The target is a 3-hydroxyacyl-CoA dehydrogenase C-terminal domain-containing protein.

Target sequence: MLPEFGVHPFEARKECTGFIFNRIWAAIKRESLAVVAEGVARPEDVDGMFKSNLGVPAGPFQMMDAVGLDVVLDIENHYADEFPHLPRHVRELLQSYVDAGKLGVKSGEGFYSYRSGA

Starting minibinder: MSDIERLQREGEELIRRVPDPRRRRRGLDQLRRLAAQGSLYKMAIFLVVFLTLDAIEEARRRGLDMREVASDFF

A model of the two together, with the target as the first chain:
Amino acid sequence: MLPEFGVHPFEARKECTGFIFNRIWAAIKRESLAVVAEGVARPEDVDGMFKSNLGVPAGPFQMMDAVGLDVVLDIENHYADEFPHLPRHVRELLQSYVDAGKLGVKSGEGFYSYRSGA
Amino acid sequence: MSDIERLQREGEELIRRVPDPRRRRRGLDQLRRLAAQGSLYKMAIFLVVFLTLDAIEEARRRGLDMREVASDFF
Repeated sequence: MLPEFGVHPFEARKECTGFIFNRIWAAIKRESLAVVAEGVARPEDVDGMFKSNLGVPAGPFQMMDAVGLDVVLDIENHYADEFPHLPRHVRELLQSYVDAGKLGVKSGEGFYSYRSGA
Repeated sequence: MSDIERLQREGEELIRRVPDPRRRRRGLDQLRRLAAQGSLYKMAIFLVVFLTLDAIEEARRRGLDMREVASDFF
């Protein structure tokens, strides 16, 4: 239905099946980070596979850079408080980027570079 | 109704809210293509990624707090 601007797209998704999407995204994000942290692939390899196989305009690492790696790390730390056996290497990867000031789009660099180079 | 048909219907409703008409068209086309393949998990992953990116862009355009927006899907 809903052509109105009062409904935030994120809230609308939450209203319909939000908990399912949250769990699926959390799994996608965590496993994508694990693949990179374990040295199996680079962020651009993972994102490329998502784009080619699913036809999405951006992959998980592009999305995390858009959100901000400090925000992503905060959320992963919150999950680790609830689920103490989650592997540490994912948060450690994120921490290393945050410690280096690589916060994503907002800082000009994250997993990718976003500096204007024209 | 099958799970694929349900997800397709619900996903299309959400994609139709995307403001950019070219992105909206591409999203609808791709969801339909994935539905025709019969891959429920690809449809679900596509919807999460596609709609989450649109929500991020809309939040930035509207000046919303990114921490609050992102925490709802992580």

Every structure here is predicted, and every binding outcome is computed from the modelled interface rather than measured.

## Mutant 1: Gln30Arg

Binder Gln30, in helix 2, hydrogen-bonds to the backbone of target Leu54 and rests against Leu54 and Gly55. Gln30Arg leaves predicted binding about level, so the starting design remains the incumbent. Arginine only grazes target Gly55, suggesting that the hydrogen bond is dispensable here.

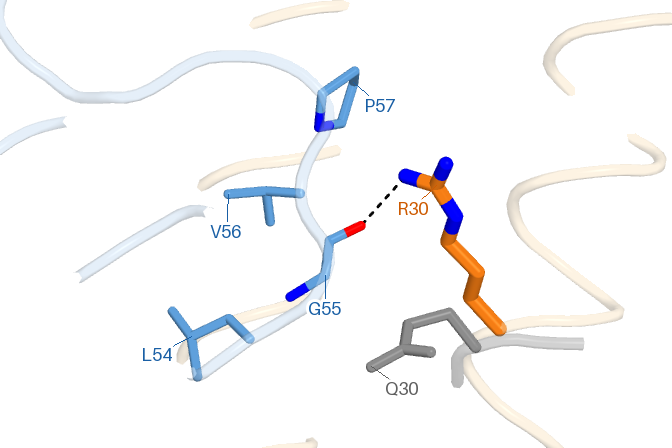
Gln30Arg beside target Leu54 and Gly55, with the old side chain gray, the new one orange and target residues blue. The close-ups each come from a single predicted structure, whose polar contacts are dashed; the description keeps to bonds found in a majority of the models.

## Mutant 2: Gln30Met/Leu53Ile/Val69Met

Gln30 changes along with Leu53, which touches target Pro57 and Ala58, and Val69, which touches target Phe10. The result is a predicted loss. No reliable pose emerges, and no single mutation can be blamed.

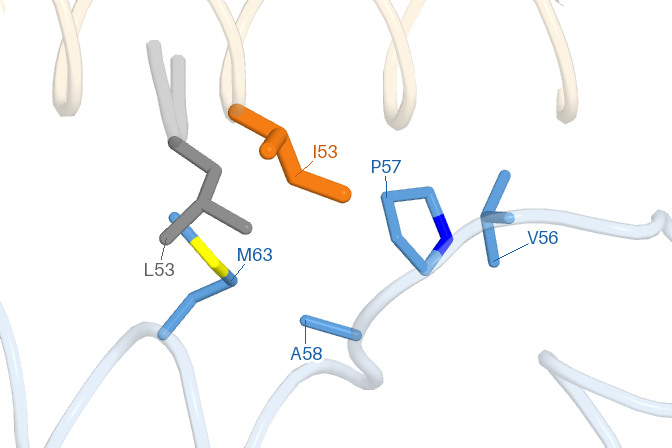
Leu53Ile beside target Pro57, Ala58 and Met63.

## Mutant 3: Val49Tyr

Val49, in helix 3, sits against target Val56 and Met63. Tyrosine brings a predicted loss. The pose is uncertain, but the large ring probably overfills a hydrophobic site suited to valine.

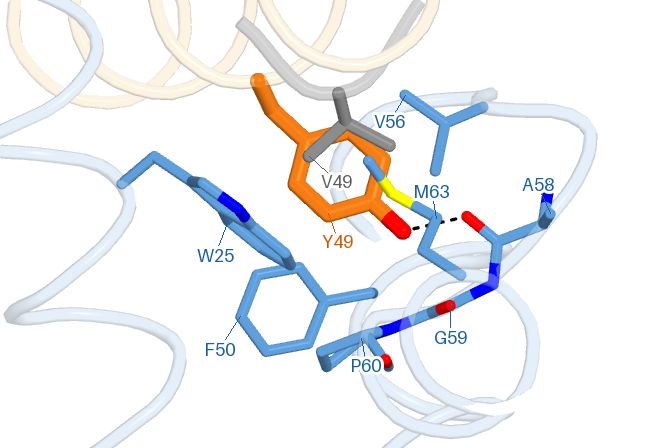
Val49Tyr among target Phe50, Val56 and Met63.

## Mutant 4: Leu14Gln

Leu14, in helix 1, touches target Ala12. With Leu14Gln the prediction hardly moves, and the incumbent stays. Glutamine makes no lasting contact, so this position appears peripheral.

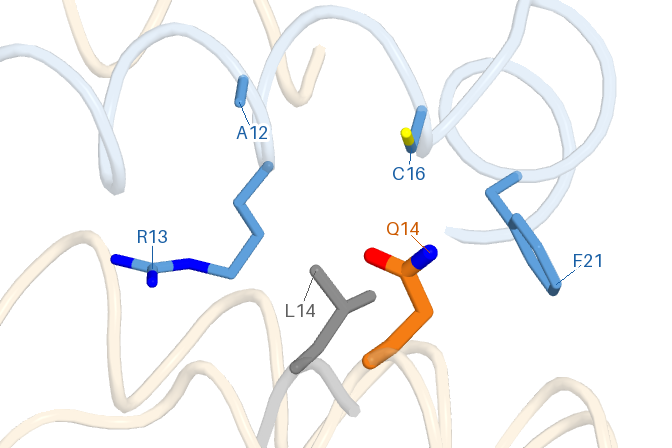
Leu14Gln near target Ala12 and Arg13.

## Mutant 5: Lys42Gln/Ala70Val/Phe73Leu

Lys42, Ala70 and Phe73 contact target Leu54, Val67 and Phe10, respectively. The mutant is predicted to be neutral and is set aside. Gln42 and Val70 keep the same partners, while Leu73 trades target Phe10 for a backbone hydrogen bond to target Asn22. The changes may be harmless or may cancel.

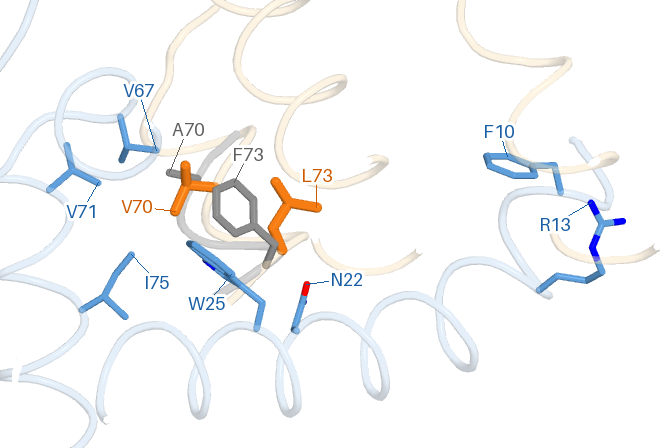
Phe73Leu and Ala70Val near target Phe10, Asn22 and Val67.

## Mutant 6: Phe73His

Phe73, the helix 4 residue against target Phe10, now changes alone. A large predicted gain makes Phe73His the incumbent. Histidine merely brushes target Asn22, but the binder shifts: Val48 reaches target Ile24, while Val69, Ala70 and Phe74 lose contacts. A smaller, polar ring may suit the surroundings of Asn22, though the contacts do not explain so large an effect.

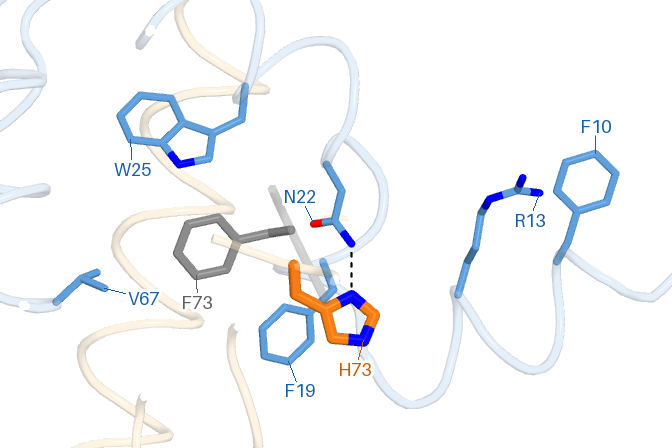
Phe73His near target Phe10, Asn22 and Trp25.

## Mutant 7: Met66Leu

In the incumbent, Met66 of helix 4 lightly touches target Ala66, Val67 and Val71. Met66Leu causes a large predicted loss, although leucine packs against target Val67. Its branched side chain may adapt less readily than flexible methionine.

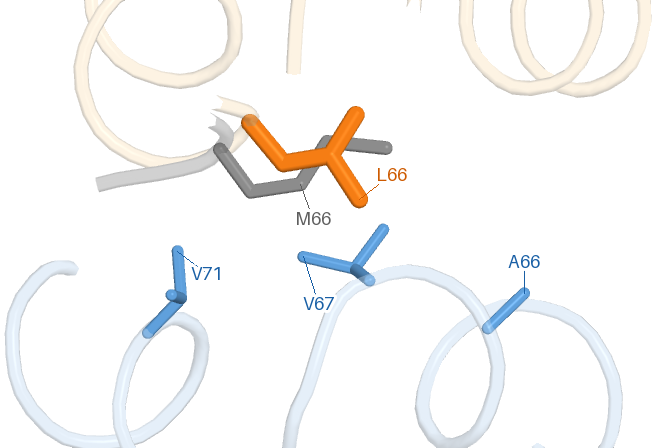
Met66Leu beside target Ala66, Val67 and Val71.

## Mutant 8: Lys42Ser/Thr52Trp/Ile56Leu

Along helix 3, Lys42 meets target Leu54, Thr52 meets target Trp25 and Met63, and Ile56 meets target Met63 and Val67. The predicted loss is large, and the binder cannot be placed with confidence. Crowding by tryptophan is plausible, but that mutation is not tested alone.

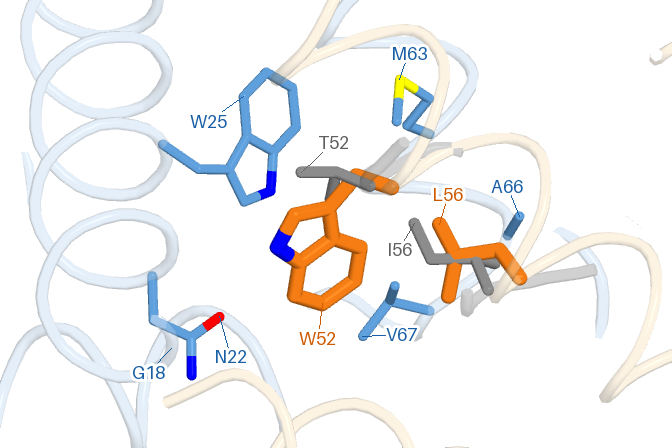
Thr52Trp and Ile56Leu near target Trp25, Met63 and Val67.

## Mutant 9: Glu13Arg/Ala44Ile/Ile45Leu

Glu13 in helix 1 and Ala44 in helix 3 have no stable target partners, while Ile45 touches target Ile28 and Leu54. Together the mutations give a predicted gain, and all three join His73 in the incumbent. Arg13 and Ile44 still lack partners, and Leu45 keeps only target Leu54. The pose shifts, but these contacts leave the gain unexplained.

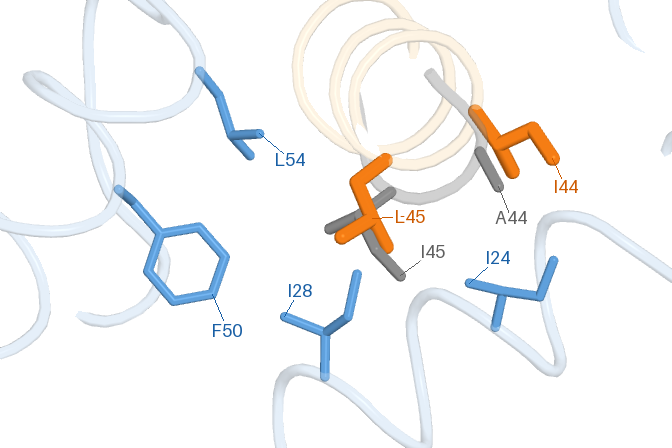
Ile45Leu and Ala44Ile near target Ile24, Ile28 and Leu54.

## Mutant 10: Arg17His/Lys42Arg/His73Phe

Arg17, in helix 1, makes no consistent contact, Lys42 lies against target Leu54, and His73 skims target Asn22 and Trp25. This combination suffers a large predicted loss. His17 reaches target Pro9, Arg42 and Phe73 make only glancing contacts, and Gln30 loses its hydrogen bond. Given mutant 6, the restored phenylalanine is a suspect.

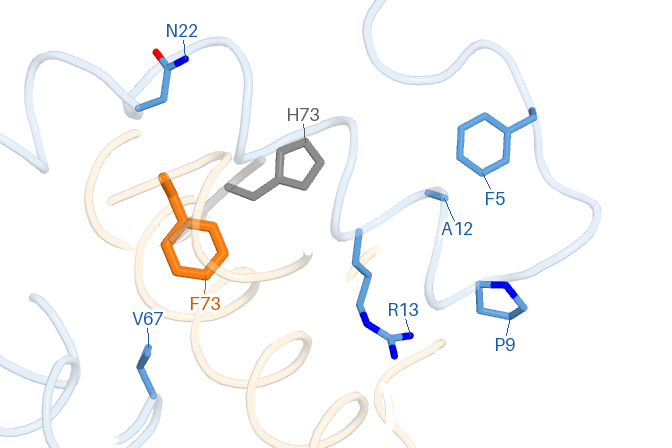
His73Phe near target Pro9, Arg13 and Asn22.

## Mutant 11: His73Phe

Here only His73, at the edge of target Asn22 and Trp25, is replaced. Again a large predicted loss follows, so this reversion is sufficient by itself. Phenylalanine grazes the same residues, but the binder moves and Val48 loses target Ile24. Position 73 may therefore influence how the whole binder sits.

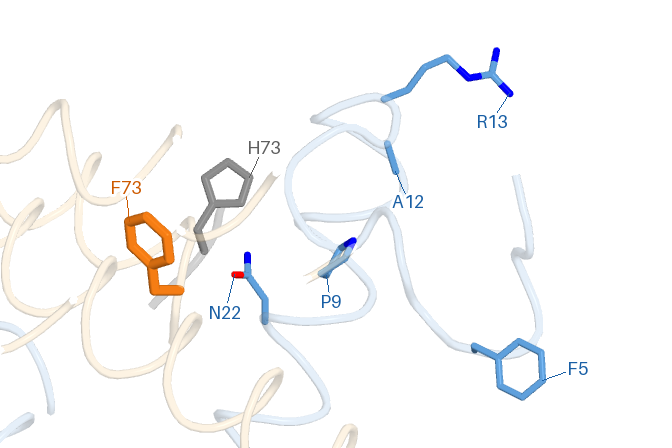
His73Phe near target Phe5, Ala12 and Asn22.

## Mutant 12: Leu53Tyr

Leu53, in helix 3, covers target Pro57, Ala58 and Met63. Leu53Tyr yields a predicted gain and is carried forward. Tyrosine keeps those partners, while binder Phe46 gains target Gly55 and binder Phe50 gains target Pro57. Aromatic rings often stack well on proline, which may help seat the helix against this target loop.

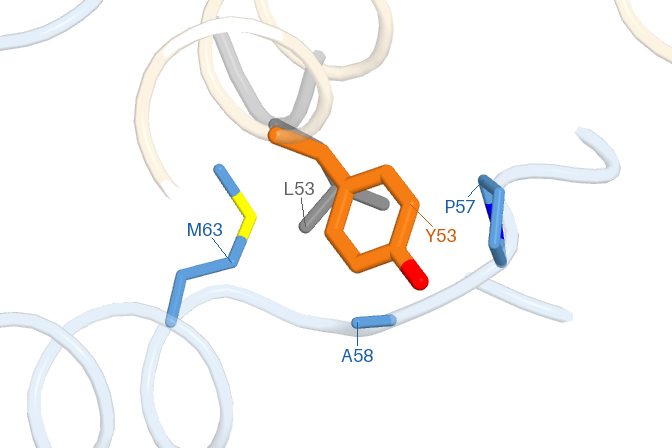
Leu53Tyr beside target Pro57, Ala58 and Met63.

## Mutant 13: Met66Tyr

Met66 now rests on target Val67. Replacing it with tyrosine produces a predicted loss. That contact survives and others appear, but Ile56 and Arg60 leave target Ala66, and Asp72 loses its backbone hydrogen bond to target Asn22. As with leucine, a less flexible side chain may displace the binder.

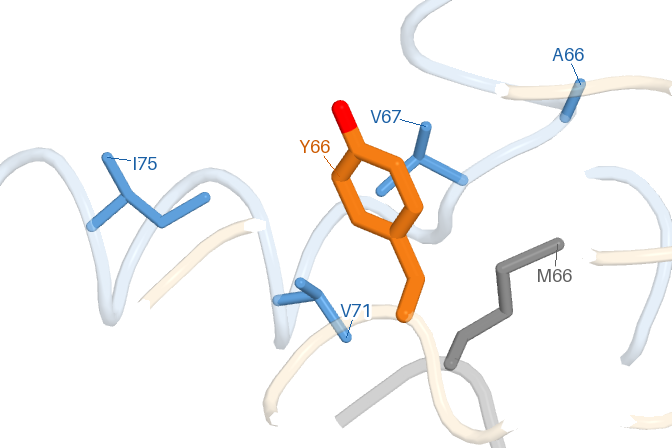
Met66Tyr beside target Ala66, Val67 and Val71.

## Mutant 14: Gln30Ser/Arg67Tyr/Phe74Tyr

Gln30 hydrogen-bonds to target Leu54, and Arg67, in helix 4, forms salt bridges with target Asp70 and Asp74. The terminal Phe74 touches target Val67 and bonds through its backbone to target Trp25 and Lys29. The mutant shows a large predicted loss.

Ser30 bonds to the backbone of target Gly55 instead, Tyr67 packs without salt bridges, and Tyr74 has no stable contact. Losing the charge pairing and terminal contacts probably matters, though their effects cannot be separated.

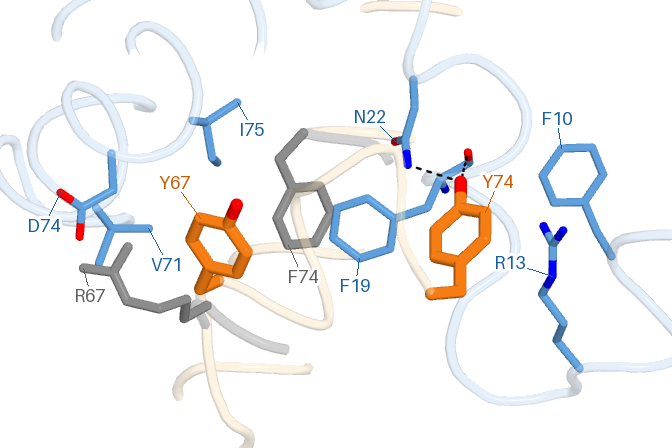
Phe74Tyr and Arg67Tyr near target Asn22, Val71 and Asp74, with the old binder superimposed on the new pose.

## Mutant 15: Leu45Tyr/Ile56Leu/Arg60Tyr

In helix 3, Leu45 contacts target Leu54, Ile56 contacts target Met63, Ala66 and Val67, and Arg60 contacts target Ala66. A large predicted loss results, with no dependable pose. Mutant 8 shares Ile56Leu, but the added tyrosines could equally be responsible.

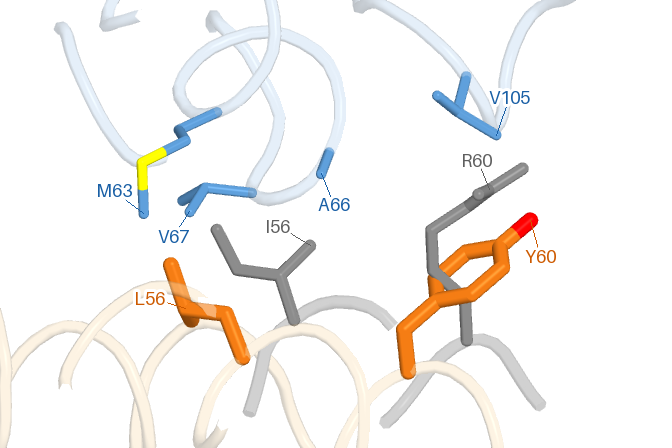
Ile56Leu and Arg60Tyr near target Met63, Ala66 and Val67.

## Mutant 16: Leu34Trp

Leu34, in helix 2, just reaches target Leu54. Predicted binding is essentially unchanged by Leu34Trp, and the incumbent stands. Tryptophan packs against Leu54 and hydrogen-bonds to its backbone, while binder Gln30 gives up that bond, apparently an even exchange.

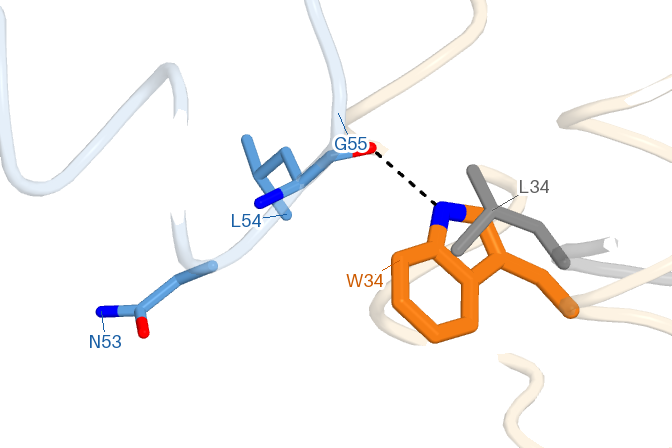
Leu34Trp beside target Asn53, Leu54 and Gly55.

## The resulting design

The best design is mutant 12, which carries Glu13Arg/Ala44Ile/Ile45Leu/Leu53Tyr/Phe73His and shows a large predicted gain over the start, with a confidently modelled interface.

Final sequence: MSDIERLQREGERLIRRVPDPRRRRRGLDQLRRLAAQGSLYKMILFLVVFLTYDAIEEARRRGLDMREVASDHF

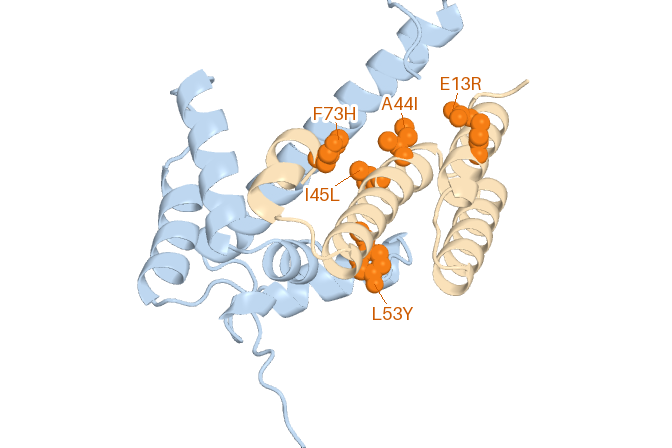
The final complex, with the target pale blue, the binder pale orange and the mutated side chains as orange spheres.

The predictions favor a largely hydrophobic face on binder helix 3. Val48, Val49, Thr52 and Ile56 cover the target surface around Trp25, Val56 and Met63, Leu45 meets target Leu54, and the aromatic Phe46, Phe50 and Tyr53 line the target loop around Pro57. On helix 4, they favor flexible methionine at 66 and histidine over phenylalanine at 73. Arg67 facing the target's aspartates and the terminal Phe74 also seem worth keeping, although they are only changed together.

The predictions argue against tyrosine at binder position 49, leucine or tyrosine at 66 and, less certainly, combinations that add bulky rings at 45, 52 or 60 alongside Ile56Leu. Positions 14, 30 and 34 each tolerate a substitution. Light contact alone does not imply such freedom, since His73 scarcely touches the target yet strongly affects predicted binding.